Tuning a helical minibinder against a TPR repeat protein

The target is a tetratricopeptide (TPR) repeat protein from Nonomuraea, possibly just one domain of it: MNNLGLALREVRRFEEAIAAHEQATAIHREVGDRHAEGRALNNVGIALQQVWRFEEAIASHQQAATIFEAFGDHYSRDIALANLAEDRRLRDE

The starting binder is a 92-residue minibinder: MTEKQKEHFEYIDRKFKKFEKKAKKLLKKFPKDHKVAKKVRKDLKEIEKAYKEAKKIVEDEKASPESIEKAMVILGAALMQLVKDLRTLKAQ

Predicted complex (target, then binder):
């Protein structure tokens, strides 16, 4: 297995993950399930981080944290905020 | 290529060169058969190939925005793997 072949499989996994989570986010927003939207946004942010799209990852994680805060779900909020902090650290490193 | 794509490539280009230099410097401190150092050397080979291909596509005026985005995702994923393994090696 060559290095290019490995890199192409990683691309498809991350592209599929981003697309799937963005679709999930849109569906949860349409049906008004805000907490599920928050979870999907956090997952989008994680996928974007893996491919160095940090400004988009920051936005997704911030939105997730805002949603979780509004629900009083401090556990999930703190996870989203930790992911946000990692996005900023990686962007700036 | 869009302005955002250009800025993103220039950003990744700077980080790739920074981490490639850091990795080569750190590898000098470890024997060639060190388990994590071998992973970092593999990562360097993979990202070097991804960077060469991405640069070729980004500089091709006929390249589609889709092909540019795919090349940048490949490069980004390869760079993240190098950064993760470099952190592990640095902790040895």
């Amino acid at each position: 297995m060559n290095n290019l072949g490995l890199a192409l499989r990683e691309v498809r996994r991350f592209e599929e993950a981003i697309a799937a989570h963005e679709q999930a986010t849109a569906i949860h927003r349409e049906v008004g399930d805000r907490h599920a939207e928050g979870r999907a946004l956090n997952n989008v942010g994680i996928a974007l981080q893996q491919v160095w799209r940090f400004e988009e990852a920051i936005a997704s994680h911030q939105q997730a944290a805002t949603i979780f805060e509004a629900f009083g779900d401090h556990y999930s909020r703190d996870i989203a905020l930790a992911n946000l902090a990692e996005d900023r650290r990686l962007r700036d490193e | 290529m869009t302005e955002k794509q250009k800025e993103h490539f220039e950003y990744i280009d700077r980080k790739f060169k920074k981490f490639e230099k850091k990795a080569k410097k750190l590898l000098k401190k470890f024997p060639k058969d060190h388990k994590v150092a071998k992973k970092v050397r593999k990562d360097l080979k993979e990202i070097e190939k991804a960077y060469k291909e991405a640069k070729k596509i980004v500089e091709d005026e006929k390249a589609s925005p889709e092909s540019i985005e795919k090349a940048m995702v490949i490069l980004g994923a390869a760079l993240m793997q190098l950064v993760k393994d470099l952190r592990t090696l640095k902790a040895q």

The site combines a loop of the target, carrying Trp52 and Arg53, with neighbouring helical residues such as Leu8, Val11 and Phe54 and the chain's end at Glu93. The binder meets it mainly through its first and third helices. All structures and outcomes here are computer predictions, not measurements, and real binding may differ. Each trial makes substitutions in the running best, initially the starting binder.

The first trial pairs Lys70 to Met with Leu79 to Phe, and the predicted verdict is strongly detrimental. In the starting binder's third helix, Lys70 rests against the target's Glu15 and Leu79 against its Trp52. The variant has no reliable docked position, so there are no new contacts to inspect and neither substitution can be singled out.

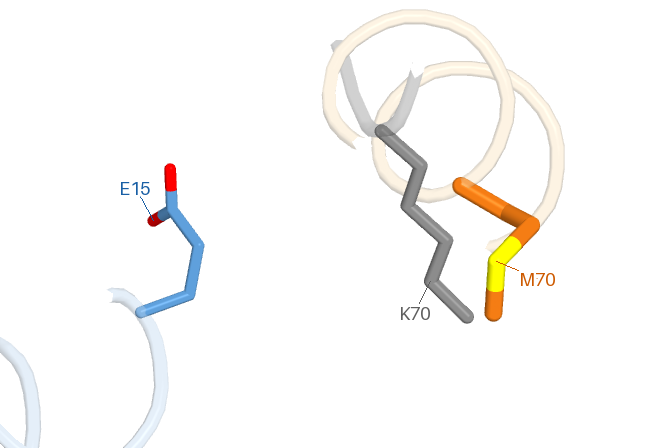
Lys70 to Met near the target's Glu15, with the old side chain gray, the new one orange and target residues blue. Only one of the repeated predictions is pictured each time, with dashes for its possible hydrogen bonds; the description keeps to bonds found in a majority of the models.

With Glu46 to Asp and Lys84 to His, predicted affinity comes out about even with the running best. In the second helix, the shorter Asp46 still reaches the target's Asn3. His84 gives up the lysine's hydrogen bond to the target's Gln50, while binder Met80 picks up the target's Leu90. That bond looks dispensable or compensated. The pair is not kept.

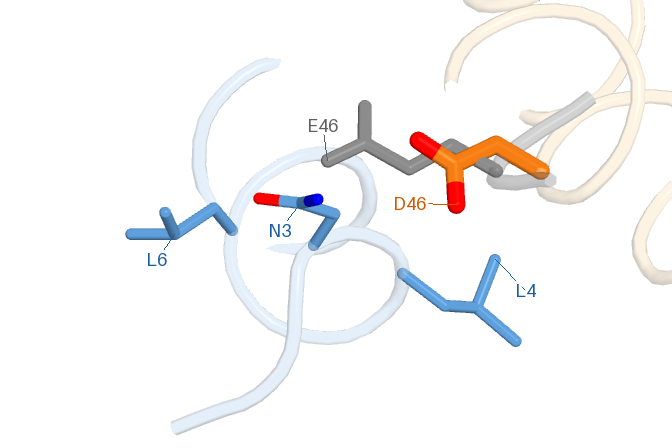
Glu46 to Asp beside the target's Asn3, Leu4 and Leu6.

Introducing Val73 to Ala leaves modelled affinity much as it was. This third-helix residue swaps the target's Val11 for its Val51, and binder Ala77 loses touch with the target's Phe14. One nonpolar contact seems to stand in for another, and the running best is unchanged.

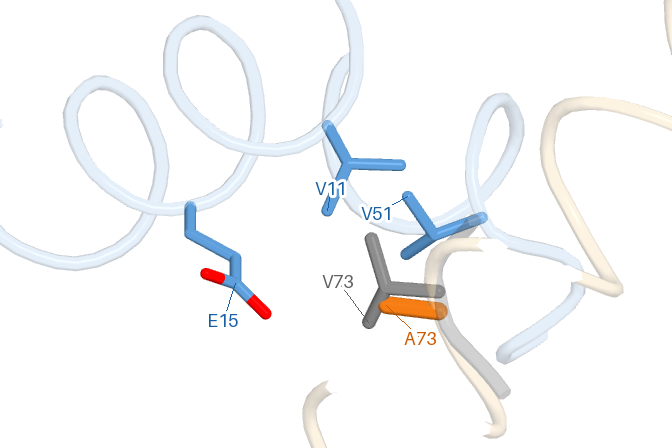
Val73 to Ala among the target's Val11, Glu15 and Val51.

Consider His8 to Gln with Tyr11 to Phe, both in the first helix, which together are predicted to improve binding. Gln8 preserves the histidine's hydrogen bond to the backbone of the target's Trp52. Phe11 still lies against the target's Trp52 and Phe54 but, lacking a hydroxyl, packs against its Arg91 instead of bonding to that backbone. Binder Met80 also gains the target's Leu90. This patch may prefer a plain aromatic ring, though the substitutions are not separated. The pair becomes the running best.

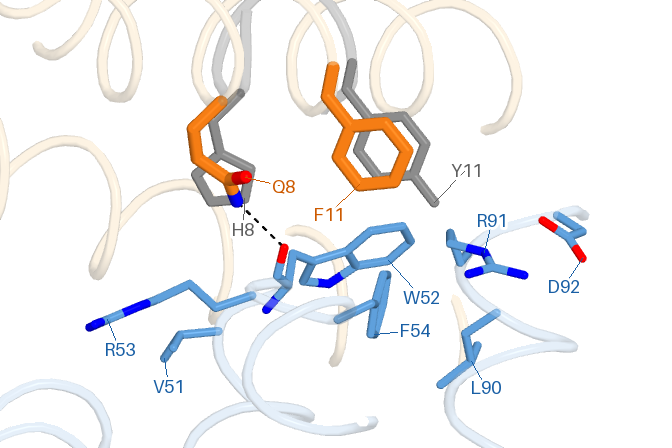
Tyr11 to Phe and His8 to Gln, with the target's Trp52, Arg53, Phe54 and Arg91.

For Lys22 to Tyr, the computed verdict is detrimental. The first-helix lysine only grazes the target's Glu93, and the tyrosine finds no lasting partner. Losing a positive charge near that acidic chain end may explain the cost, so Lys22 stays.

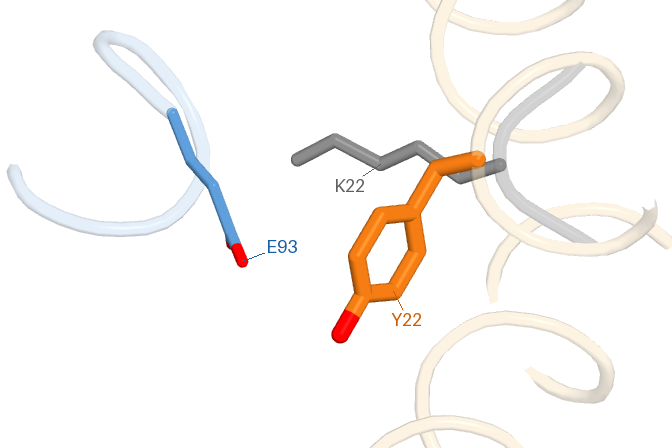
Lys22 to Tyr near the target's Glu93.

The variant with Glu46 to Gln and Ala77 to Lys comes out roughly level in predicted affinity. Gln46 lets go of the target's Asn3. Lys77 trades the alanine's contact with the target's Phe14 for packing against its Glu10 and Val51, plus a salt bridge to Glu10. Exposed salt bridges often earn little because water competes for both charges, or the two effects may cancel. Neither is carried forward.

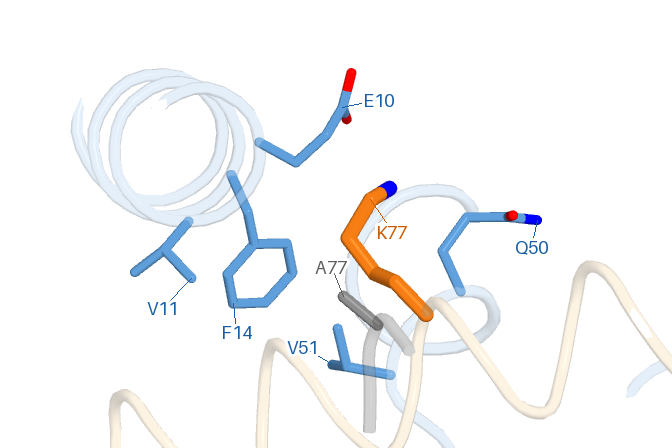
Ala77 to Lys with the target's Glu10, Phe14 and Val51.

Introducing Phe11 to Tyr and Lys18 to Met sharply lowers predicted affinity. Tyr11 recovers its hydrogen bond to the target's Arg91 backbone, while binder Lys15 loses its own bond to that backbone. Met18 cannot donate the lysine's hydrogen bond to the backbone of the target's Glu93, and hardly reaches that residue. The first helix's weakened grip on the target's tail is a plausible cause, and the pair is dropped.

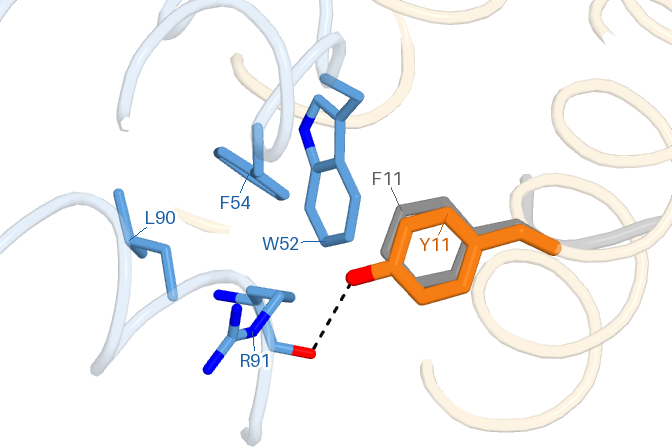
Phe11 to Tyr beside the target's Trp52, Phe54 and Arg91.

Now take Glu46 to Asn with Met80 to Gln, which is expected to worsen binding. Asn46 loses the target's Asn3. Met80 in the third helix spans the target's Gln50, Trp52, Phe54 and Leu90, whereas Gln80 keeps only Trp52, albeit with a hydrogen bond. Binder Gly76 and Lys84 also lose their hydrogen bonds to the target. A polar amide probably suits this largely greasy patch poorly, and both originals stay.

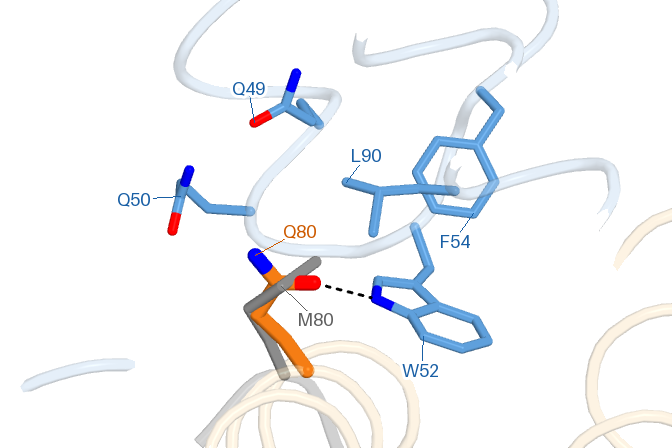
Met80 to Gln among the target's Gln50, Trp52, Phe54 and Leu90.

The next trial combines Lys15 to Arg, Lys70 to Arg and Ile74 to Leu, and the predicted verdict is unfavourable. Arg15 retains the lysine's packing on the target's Trp52 and its bonds to the Arg91 and Glu93 backbones, adding packing against Glu93. Arg70 stays marginal, like the lysine. Leu74 keeps the target's Val11 but exchanges its Leu8 for the smaller Ala7. These contacts do not clearly explain the decline, and none of the substitutions is kept.

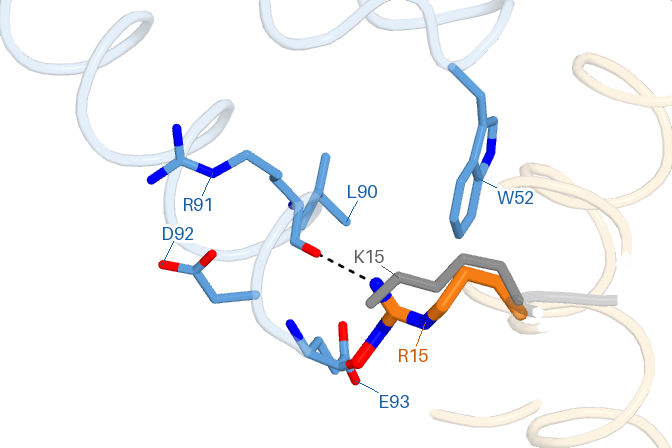
Lys15 to Arg with the target's Trp52, Arg91 and Glu93.

With Glu69 to Asp and Leu79 to Phe, predicted affinity falls far behind the running best. Glu69 normally forms a salt bridge from the third helix to the target's Arg53, and Leu79 sits against its Trp52, but this variant yields no trustworthy complex. Phe79 is shared with the first trial, suggesting that its ring is too bulky here, although it is never tested alone. The pair is discarded.

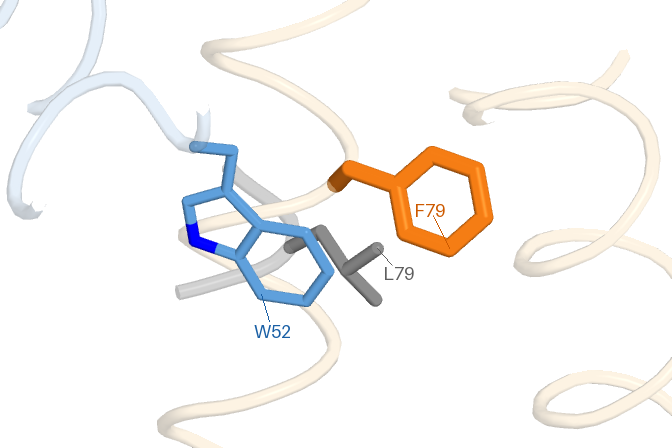
Leu79 to Phe next to the target's Trp52.

Introducing Ile12 to Leu and Gly76 to Ile raises modelled affinity. Leu12 only brushes the target's Trp52, which the isoleucine packed against. Ile76 replaces the glycine's backbone hydrogen bond to Trp52 with nonpolar packing on the target's Val51 and Trp52. The binder shifts: its Ala77 now meets the target's Ala7 and Leu8, its Phe11 and Phe19 leave Trp52, and its Glu69 lands near the like-charged Glu15 of the target. The new hydrophobic contacts presumably outweigh these costs, and this becomes the running best.

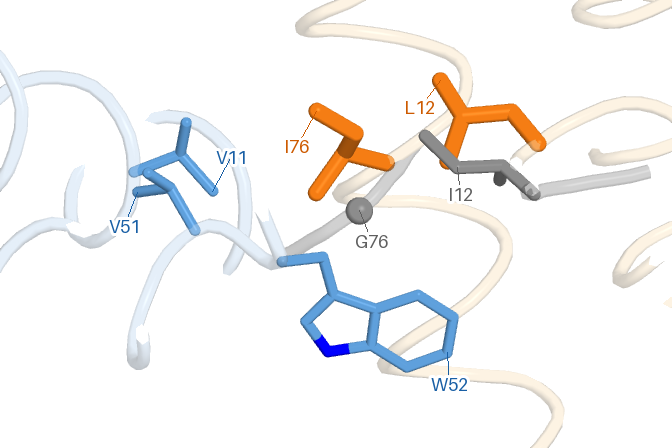
Gly76 to Ile and Ile12 to Leu, with the target's Val11, Val51 and Trp52.

Consider Val73 to Ala again, which in this background is predicted to improve binding. The valine presses on the target's Val11, while the alanine only skims its Leu8, Val11 and Glu15. Since the same substitution made no real difference earlier, the shifted binder may have less room here. Ala73 joins the running best.

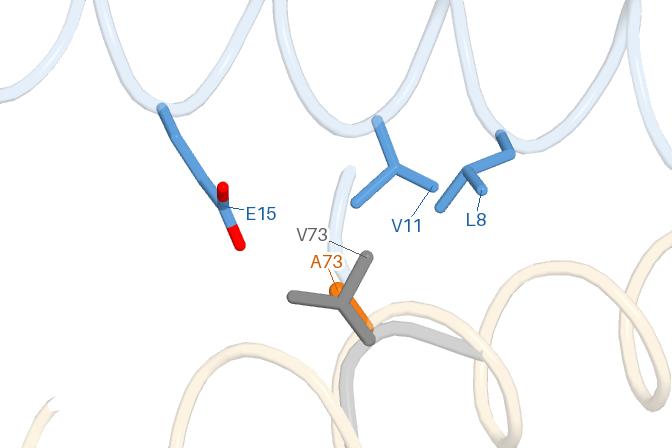
Val73 to Ala facing the target's Leu8, Val11 and Glu15.

For Ile76 to Met with Ala77 to Leu, the modelled verdict is detrimental. Both larger side chains keep their partners and add the target's Val11. Elsewhere, binder Phe11 and Ile74 gain contacts, but binder Lys15, Glu46 and Gln81 lose the target's Trp52, Leu4 and Asn3, respectively. The extra bulk may prop the third helix away from its best seat. The running best stands.

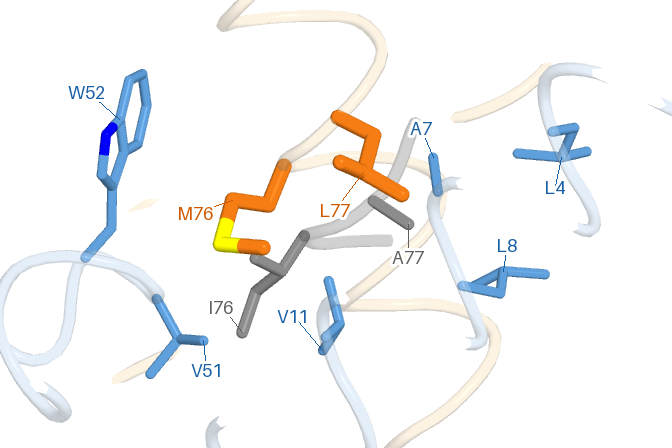
Ala77 to Leu and Ile76 to Met, with the target's Ala7, Leu8, Val11, Val51 and Trp52.

The predicted affinity of the variant with Gln8 to Val and Leu12 to Val comes out far behind. Gln8 bonds to the target's Trp52 backbone and packs against its Arg53. Valine's side chain cannot hydrogen bond, and it scarcely reaches the target's Arg53 and Glu56. Val12 loses even the leucine's faint touch on Trp52. The missing polar anchor is the likelier cause, and neither is kept.

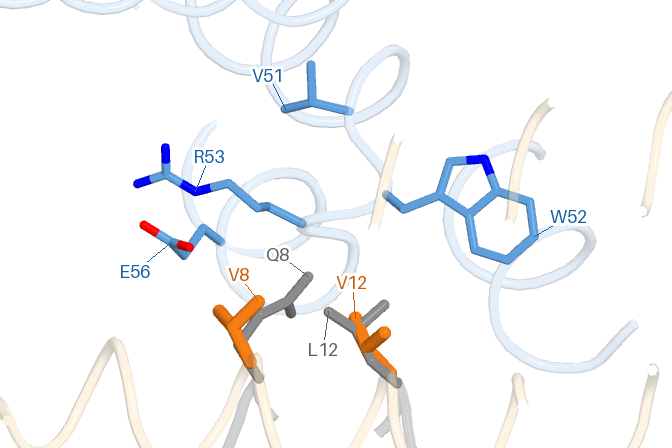
Gln8 to Val and Leu12 to Val near the target's Trp52, Arg53 and Glu56.

Introducing Gln8 to Gly and Lys18 to Met greatly lowers computed affinity. Gly8 makes no stable contact, and Met18 again forfeits the bond to the target's Glu93 backbone. Both positions have featured in other steep declines, which suggests that their hydrogen bonds matter without showing which matters more. Gln8 and Lys18 stay.

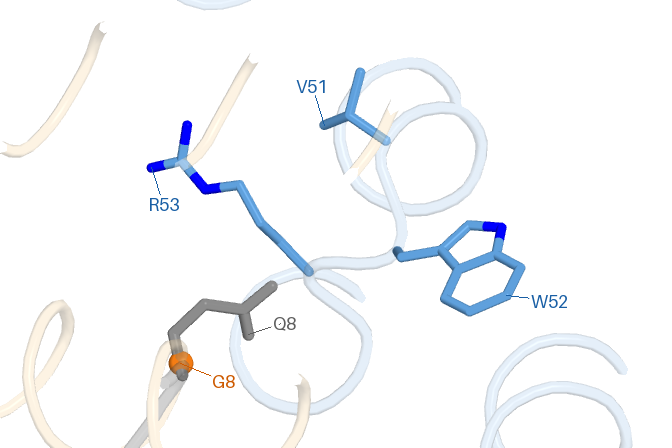
Gln8 to Gly beside the target's Val51, Trp52 and Arg53.

Consider Glu61 to Pro, Ala63 to Ser and Ala77 to Gly, together expected to improve binding. Positions 61 and 63 lie in a binder loop, with no steady hold on the target before or after. Ala77 packs against the target's Ala7 and Leu8, whereas Gly77 lightly touches these and its Leu4 and Val11. Binder Asp43 gains a hydrogen bond to the target's Asn3 and binder Phe19 regains its Trp52, while binder Glu46 and Met80 lose its Leu4 and Trp52, respectively. Removing the methyl may let the helices settle closer, though the loop substitutions could also contribute. All three are kept.

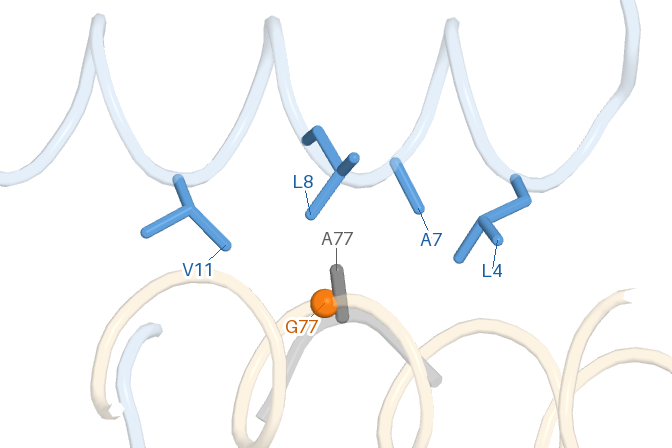
Ala77 to Gly facing the target's Leu4, Ala7, Leu8 and Val11.

That variant is the overall best, with a confidently modelled interface and predicted binding far better than the start. It carries Gln8, Phe11, Leu12, Pro61, Ser63, Ala73, Ile76 and Gly77: MTEKQKEQFEFLDRKFKKFEKKAKKLLKKFPKDHKVAKKVRKDLKEIEKAYKEAKKIVEDPKSSPESIEKAMAILIGALMQLVKDLRTLKAQ

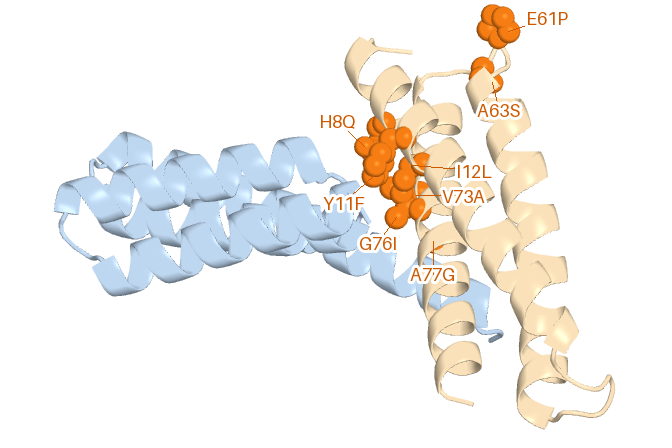
The final complex, with the target pale blue, the binder pale orange and side chains that differ from the start as orange spheres.

The predictions favor a binder that surrounds the target's Trp52 with Phe19, Leu79, Val83 and the stem of Lys15, and lays Phe11 against the target's Phe54 and Arg91. Around that core they favor hydrogen-bond donors aimed at the target's backbone: Gln8 to Trp52, Lys15 to Arg91 and Glu93, and Lys18 to Glu93, with Lys22 nearby. On the third helix, they favor hydrophobic Ile74, Ile76 and Met80 over the target's Leu8, Val11 and Val51, with small residues at 73 and 77 once the binder has shifted. Binder Asp43 and Glu46 add polar contacts to the target's Asn3 and Asn2.

The predictions argue against Tyr at 22 and, on the evidence of combined substitutions only, against stripping the donors from 8 or 18, Phe at 79, Gln at 80, and enlarging Ile76 and Ala77 together.